# Side-chain changes at the interface of an antibody Fv and an SRPBCC family protein

The target was an SRPBCC family protein from an Actinomycetes bacterium: MAELTTGSTEIAAAPDAVMRVLTDFGAYPEWAGVKTAEVRATDATGRPSEVEMTVSQMGFEAAYTLAYDYAPDDGGFSWTTKEATGVVKDVQGSYVLQPDGQGTNVTYELALELTISLPGFLKRQAEKQVISMALEGLKQRVEGT

The starting binder was an antibody Fv: VH: QVQLVQSGAEVKKPGESVKVSCKASGYTFTDYNIHWVRQAPGQGLEWMGWIDPSSGSTQYNEKFKGRVTITADKSTSTAYMELSSLRSEDTAVYYCARETDTGLYWGQGTTVTVSS VL: DIQMTQSPSSLSASVGDRVTITCKASQNINYYLAWYQQKPGKAPKLLISSFNILQSGVPSRFSGSGSGTDFTLTISSLQPEDFATYFCQQLYNAPLTFGQGTKVEIK

The predicted pose of the binder on its target:
Amino acid sequence: MAELTTGSTEIAAAPDAVMRVLTDFGAYPEWAGVKTAEVRATDATGRPSEVEMTVSQMGFEAAYTLAYDYAPDDGGFSWTTKEATGVVKDVQGSYVLQPDGQGTNVTYELALELTISLPGFLKRQAEKQVISMALEGLKQRVEGT
Amino acid sequence: QVQLVQSGAEVKKPGESVKVSCKASGYTFTDYNIHWVRQAPGQGLEWMGWIDPSSGSTQYNEKFKGRVTITADKSTSTAYMELSSLRSEDTAVYYCARETDTGLYWGQGTTVTVSS
Amino acid sequence: DIQMTQSPSSLSASVGDRVTITCKASQNINYYLAWYQQKPGKAPKLLISSFNILQSGVPSRFSGSGSGTDFTLTISSLQPEDFATYFCQQLYNAPLTFGQGTKVEIK
């Protein structure tokens, strides 16, 4: 069974405002816990479809290119790994946005595959920390503008 | 509250096998890997492997590959370690341990003596 | 395999002494290090997780420090019950190797 780690938060902004922050990948180093982020490809509508990122977090060094698939109606997006180097072998996940009154419920799902044999509990704790940082950073970024 | 209770001491002859049990209680058995570690008399600690009880997936120290088998029974919340083709240098205390954040909580140990 | 080297292998100390034990990893293990205390005939006891997190019920005279490859266990004022063997373990990458141990003896 695929093991996805999940977290959610409520953001005091409409889904389109949340989506604008989420799709601004060039700004991710300012809030999302990545070191660099560069758009490598766009889809036919001009949205980023492949993004190269580097991460230096919790003592882990990794570089990867993610392929993005967008949900309709500002519903979020999912990703799979096109290429990866370093301690991360595969990164899969999604943001799911659902309207909630005048705000948005954001659900983040993440699954990591590592090149090292880390005990299973520790890998799950690392995933939870990544999710917590990302959701907290997203909330602050959206609500603070 | 977390308890790991191991089976009793064993005396074996070279060439035989031993199977040590580890009964877990006080937590959800399938949430944490169970590790096996041994300690020869007067010696340090040697990691043997782990099992993920939810999937049955294992990882072994290459030093024991082919001789060690780690299993788990979800219905009884019990992990097992079997070591085959015993030699005198396998005389040791064998521990099961549950992982935590970064570290292990240990069972009481099981003494295995291999003598001719 | 990641080799863990402890120093010293043994030491003699008096009650009240400050004791320092070091553990060196052959490669970066981030914060994935634990310290254990073992008394004769007993199972190891977890003292410190994640290199510097003191476990519940462990006296505050114990502390951990370090980063990456070099880690230190400190006992600020040695007590009679602290005479034991101490082990470090890396939990970064299997096989999850231990240091060879440091025996702390009464002077």

The site comprised target M58 to E61, where a loop enters a strand, and the I116 to P119 loop with the helix beginning at G120. It offered hydrophobic side chains alongside exposed backbone. All structures were modelled, and every judgement of binding came from a predicted interface score, not a measurement.

Residues were numbered sequentially along each chain, and those marked heavy-chain or light-chain belong to the antibody. Each mutant was made from, and compared with, the best design so far, called the baseline.

## 1. Heavy-chain D52Y

Heavy-chain D52, in CDR-H2, had no stable contact with the target. Its replacement by tyrosine was expected to reduce affinity and was discarded. The complex could not be modelled confidently; the ring may have been too bulky for this position.

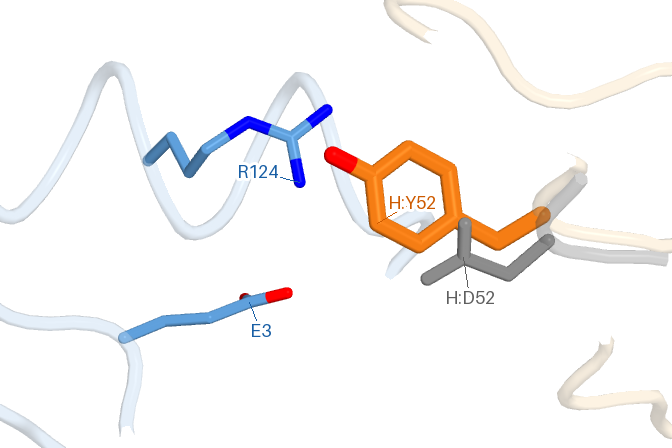
Heavy-chain D52Y, overlaid on the baseline pose, with the old side chain gray, the new one orange, and target E3 and R124 blue. Dashes in these pictures mark polar contacts in a single prediction; the description keeps to bonds found in a majority of the models.

## 2. Light-chain N93A

Light-chain N93, in CDR-L3, lay against target I116 and hydrogen-bonded to the backbone of target S117. The alanine mutant was inferior by the score. No reliable pose emerged, plausibly because a methyl group offers less packing surface and no side-chain hydrogen bond.

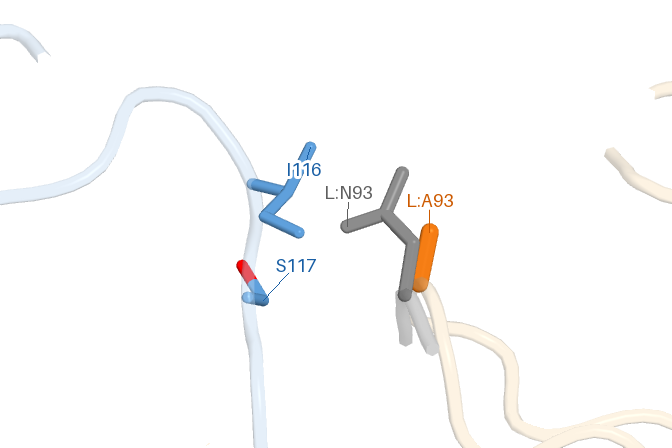
Light-chain N93A, overlaid on the baseline pose, with target I116 and S117.

## 3. Light-chain A94Q

Glutamine replaced the adjacent light-chain A94, whose backbone hydrogen-bonded to that of target S117. This change was expected to reduce affinity, and the binding geometry became uncertain. Since glutamine has the same backbone groups, crowding by its longer side chain was a possible cause.

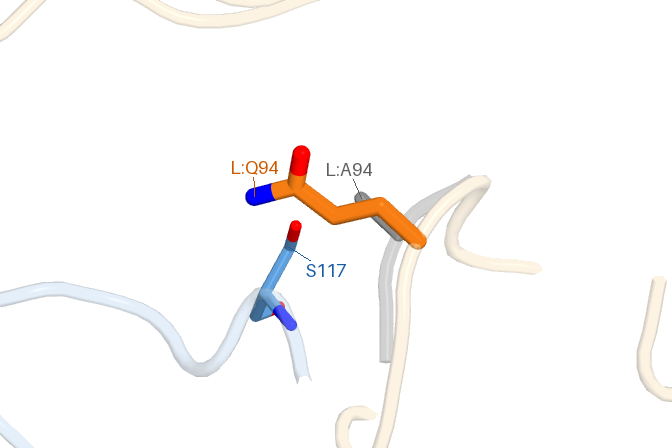
Light-chain A94Q, overlaid on the baseline pose, with target S117.

## 4. Heavy-chain D101Y

In CDR-H3, heavy-chain D101 only grazed target F121 and L122. Tyrosine here proved inferior by the score and gave no dependable pose. Despite its hydrophobic neighbours, the position may have lacked room for a ring.

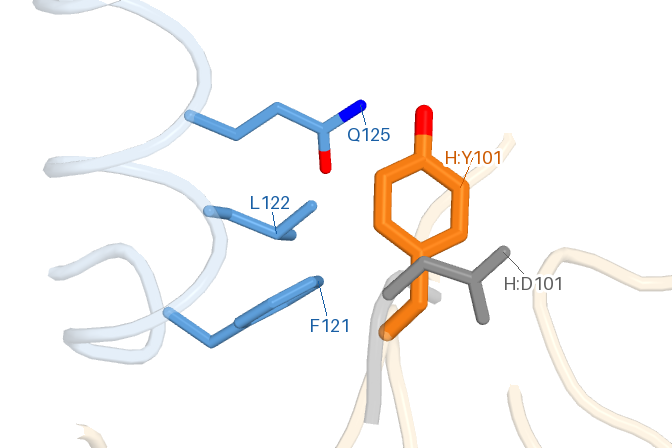
Heavy-chain D101Y with target F121, L122 and Q125.

## 5. Light-chain N30F

Light-chain N30, in CDR-L1, hydrogen-bonded to the backbone of target M58. Changing it to phenylalanine was expected to enhance affinity, and this mutant became the baseline. The ring rested on target G59 and E61. Light-chain Y31 now packed against target M58, while light-chain Y32 and Y92 gained hydrogen bonds to the target backbone at M58 and G59, respectively. Glycine leaves its backbone accessible to a flat ring, which may have helped settle these neighbours.

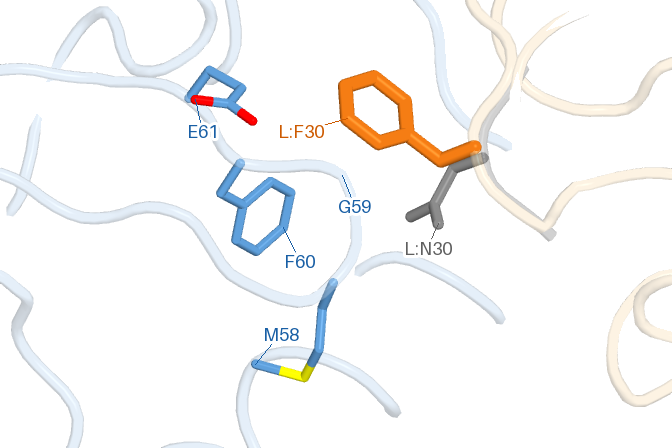
Light-chain N30F with target M58, G59, F60 and E61.

## 6. Heavy-chain T100V

Valine replaced heavy-chain T100, which made only glancing contact with target F121 and L122. The mutant was far inferior by the score and could not be placed with confidence. As the two side chains are similar in size, the lost hydroxyl may have supported the shape of CDR-H3.

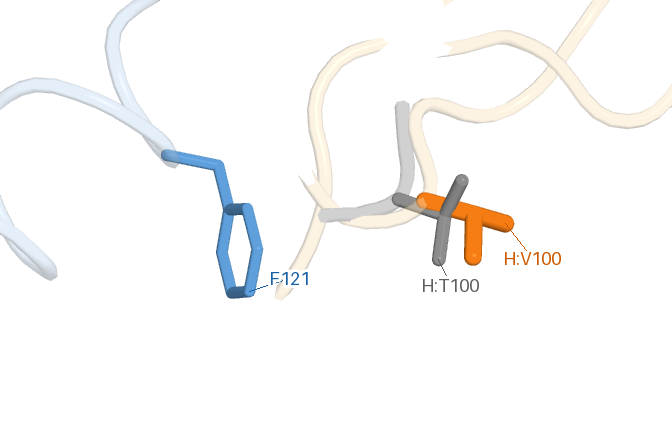
Heavy-chain T100V, overlaid on the baseline pose, with target F121.

## 7. Light-chain Y31F

Light-chain Y31, lying against target M58, was changed to phenylalanine. The result was superior by the score and was carried forward. The ring retained its contact, and light-chain Y92 gained packing against target G59. Removing the hydroxyl perhaps made a better partner for the nonpolar methionine.

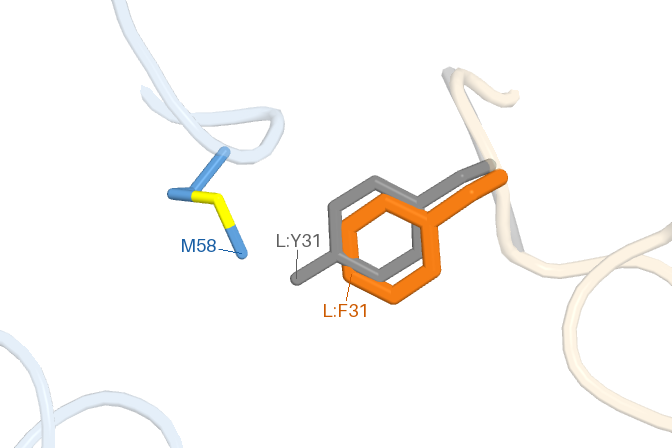
Light-chain Y31F with target M58.

## 8. Light-chain F31I

The new light-chain F31, still against target M58, was next exchanged for isoleucine. Reduced affinity was expected, so phenylalanine stayed. Isoleucine held no consistent contact, suggesting that a shorter, branched hydrophobe could not reach the methionine as both aromatic residues had.

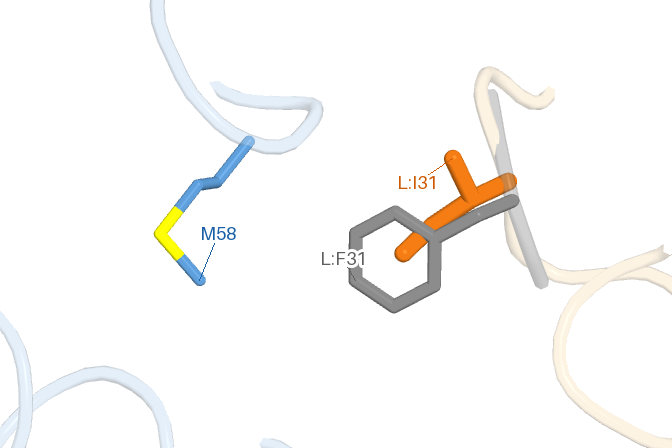
Light-chain F31I with target M58.

## 9. Heavy-chain T102M

Heavy-chain T102, in CDR-H3, scarcely reached target L122. By the score, methionine was inferior, and threonine was retained. Methionine did pack against that leucine, but heavy-chain Q59 lost a hydrogen bond to target S117, and light-chain Y92 its packing against target G59. The longer side chain may have shifted the overall fit.

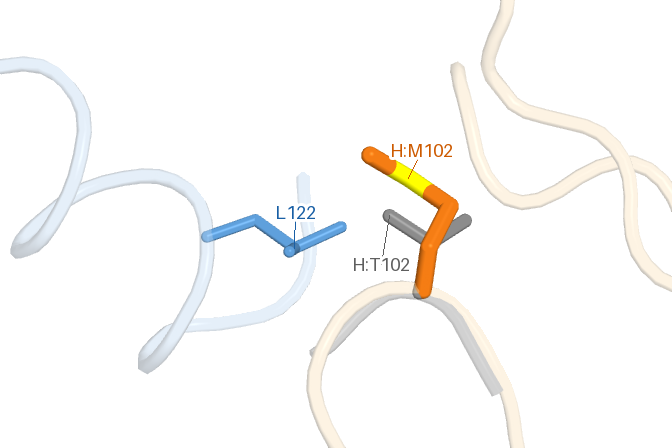
Heavy-chain T102M with target L122.

## 10. Heavy-chain N33K and T100L, light-chain L91Q

Before these combined changes, heavy-chain N33 brushed target G120, heavy-chain T100 brushed target F121 and L122, and light-chain L91 sat against target P119. The mutant was expected to reduce affinity greatly and yielded no trustworthy pose. Losing the threonine hydroxyl again, or placing a polar amide against the proline, could have contributed, but the effects were not separable.

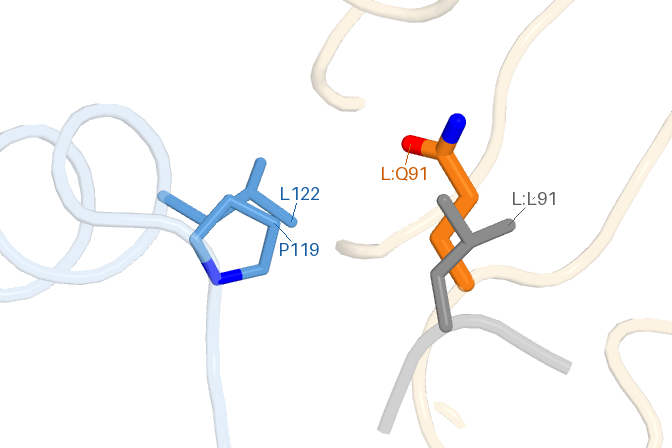
Light-chain L91Q with target P119 and L122.

## 11. Heavy-chain Y32P

Proline replaced heavy-chain Y32, a CDR-H1 residue packed against target F121. Superior by the score, this mutant became the baseline. Proline made no lasting contact, although light-chain L96 now met target P119. The backbone hydrogen bond from heavy-chain D31 to target R124 disappeared, as did packing of light-chain Y92 against target G59. These contacts did not readily explain the gain; proline may have restrained the loop favourably.

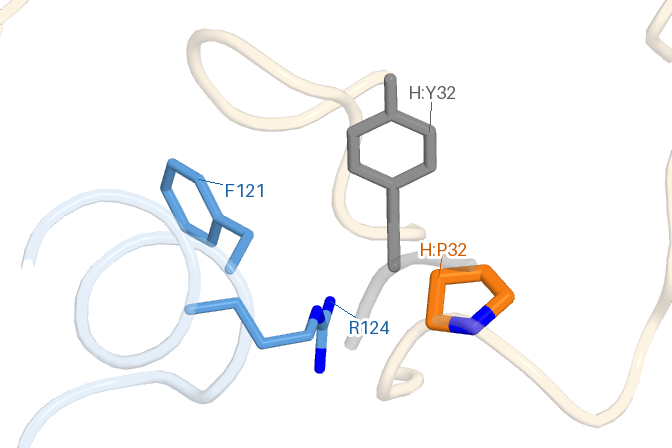
Heavy-chain Y32P with target F121 and R124.

## 12. Heavy-chain D101E

Heavy-chain D101, whose backbone by now hydrogen-bonded to target Q125, was lengthened to glutamate. Expected affinity was essentially unchanged, and the baseline stood. Glutamate only skimmed target F121 and Q125, suggesting that the hydrogen bond mattered little.

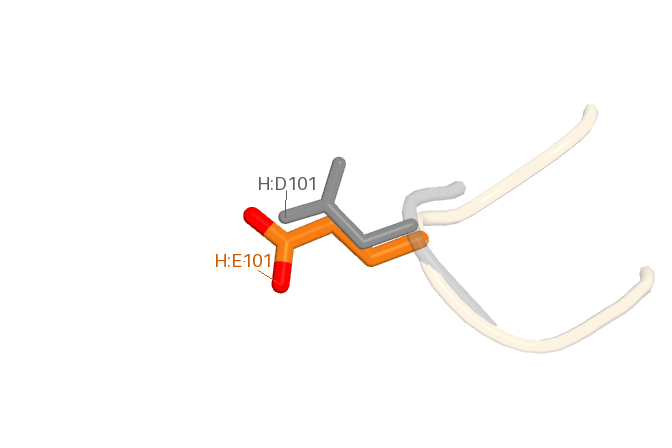
Close-up of heavy-chain D101E.

## 13. Heavy-chain S54G

Glycine replaced heavy-chain S54, a CDR-H2 residue with no persistent target contact. The mutant was about equal by the score and was not adopted. Glycine made no stable contact either, consistent with a peripheral position.

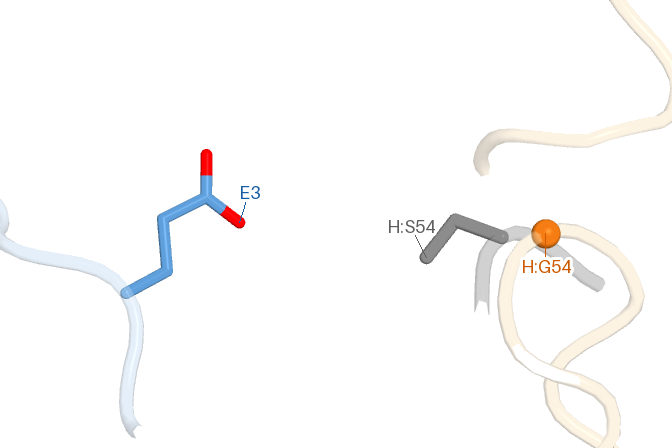
Heavy-chain S54G with target E3.

## 14. Light-chain Y92T

Light-chain Y92 spanned both parts of the site, hydrogen-bonding to the backbone of target G59 and packing against target I116. Threonine in its place was expected to reduce affinity sharply. No reliable complex was obtained, probably because threonine, though it keeps a hydroxyl, is too short to form this bridge.

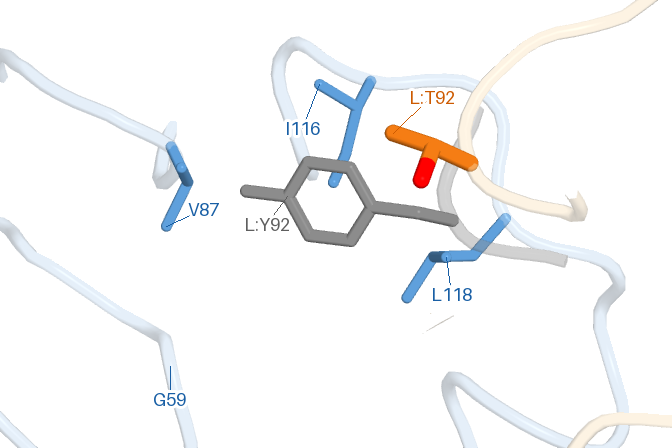
Light-chain Y92T with target G59, V87, I116 and L118.

## 15. Heavy-chain N33E, D101E and L104Y

Of the residues changed, heavy-chain N33 lightly touched target G120, heavy-chain D101 bonded through its backbone to target Q125, and heavy-chain L104 had no regular target partner. Together the changes were expected to enhance affinity, and all were kept.

Heavy-chain E33 packed against target G120 and hydrogen-bonded to the target backbone at G120 and F121, where the free amides of a helix's first turn could suit a carboxylate. Heavy-chain E101 and P32 met target F121, and heavy-chain E99 reached target L122, while heavy-chain Y104 remained unengaged. Hydrogen bonds from heavy-chain Q59 to target S117 and heavy-chain E99 to target F121 were lost, along with packing of light-chain L91 against target P119. No single change could be credited, although D101E alone had been neutral.

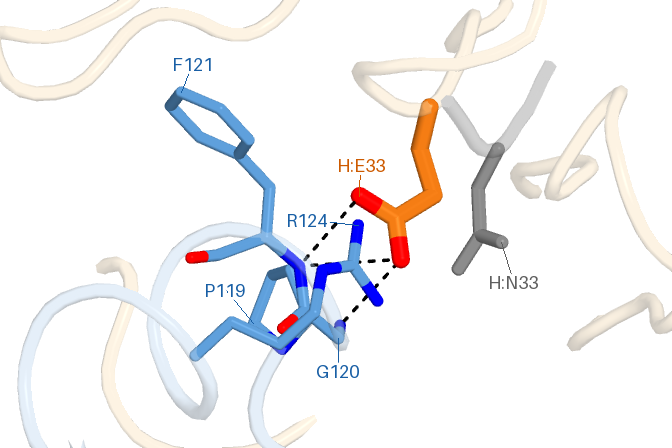
Heavy-chain N33E with target P119, G120, F121 and R124.

## 16. Heavy-chain D52Y, light-chain Y32H and L96K

In the baseline, heavy-chain D52 grazed target R124, and light-chain L96 lay against target P119. Light-chain Y32 packed among target M58, L118 and L122 and hydrogen-bonded to the methionine's backbone. The combined mutant was far inferior by the score, with no convincing pose. A smaller, more polar ring and a new charge probably suited this hydrophobic surface poorly, but heavy-chain D52Y had also been unfavourable alone.

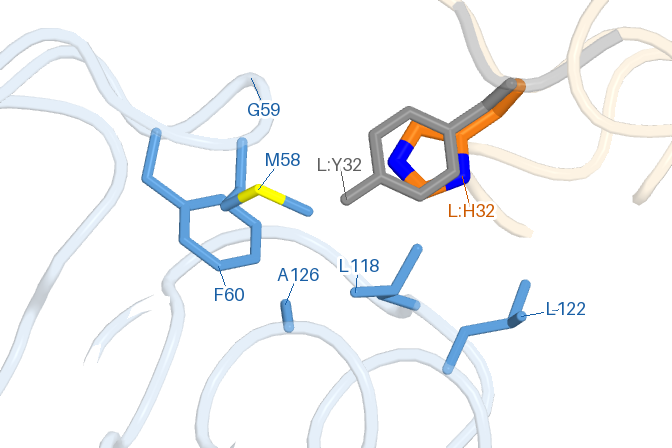
Light-chain Y32H, overlaid on the baseline pose, with target residues including M58, L118 and L122.

## 17. Heavy-chain E33K

Lysine reversed the charge of heavy-chain E33, which had bonded to the backbone of target G120 and F121. The change was expected to leave affinity about the same, so glutamate remained. Lysine hydrogen-bonded to the backbone of target L118 instead. Heavy-chain E99 took over the vacated backbone bonds but lost its packing against target L122; heavy-chain Q59 regained target S117, and heavy-chain P32 ceased packing against target F121. This rearrangement may have compensated for the reversal.

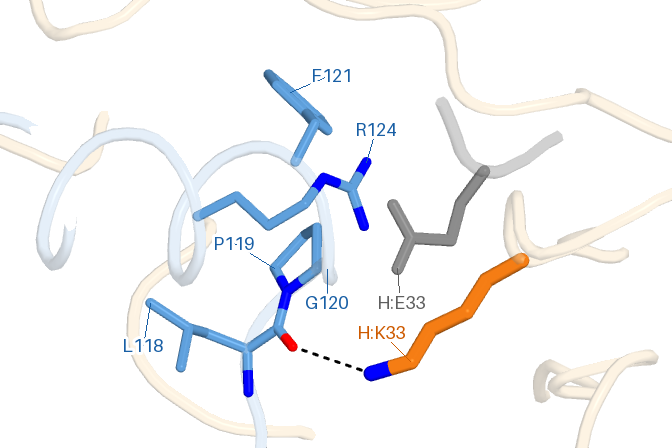
Heavy-chain E33K with target L118, P119, G120, F121 and R124.

## The resulting design and the target's preferences

Mutant 15 was the best design, far superior to the start by the score and with a confidently predicted interface. It carried light-chain N30F and Y31F with heavy-chain Y32P, N33E, D101E and L104Y.

Its sequence was: VH: QVQLVQSGAEVKKPGESVKVSCKASGYTFTDPEIHWVRQAPGQGLEWMGWIDPSSGSTQYNEKFKGRVTITADKSTSTAYMELSSLRSEDTAVYYCARETETGYYWGQGTTVTVSS VL: DIQMTQSPSSLSASVGDRVTITCKASQNIFFYLAWYQQKPGKAPKLLISSFNILQSGVPSRFSGSGSGTDFTLTISSLQPEDFATYFCQQLYNAPLTFGQGTKVEIK

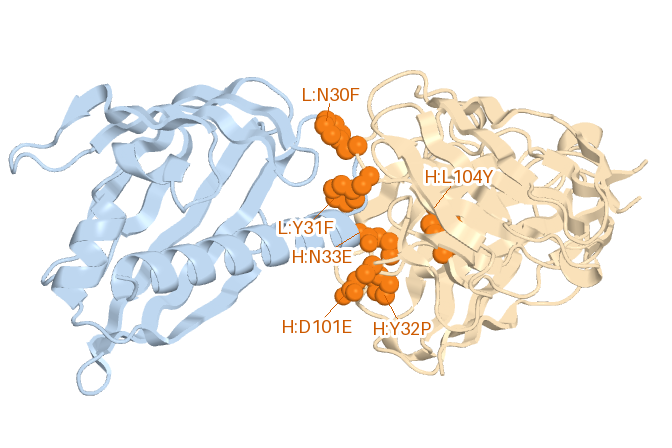
The final complex, with the target pale blue, the binder pale orange, and side chains that differ from the start as orange spheres.

Along target M58 to E61, the predictions favoured aromatic side chains: light-chain F30 and F31 for packing, and light-chain Y32 and Y92 to bond to the backbone while reaching the site's other segment. Beside target I116 and S117, they favoured the amide of light-chain N93 and the small light-chain A94.

Around target P119 and the helix, the preferred model drew packing from heavy-chain H35, W50, E99 and E101 and light-chain L96, with a salt bridge between heavy-chain D31 and target R124. Proline was favoured at heavy-chain position 32. A carboxylate at the helix's start appeared suitable, whether supplied by heavy-chain E33 or E99.

The predictions disfavoured shortening the light-chain aromatics at 31 and 92, making heavy-chain T100 nonpolar, and introducing tyrosine at heavy-chain 52 or 101 or methionine at heavy-chain 102. Polar replacements for the light-chain leucines near target P119 also fared poorly, although they were tried only alongside other changes.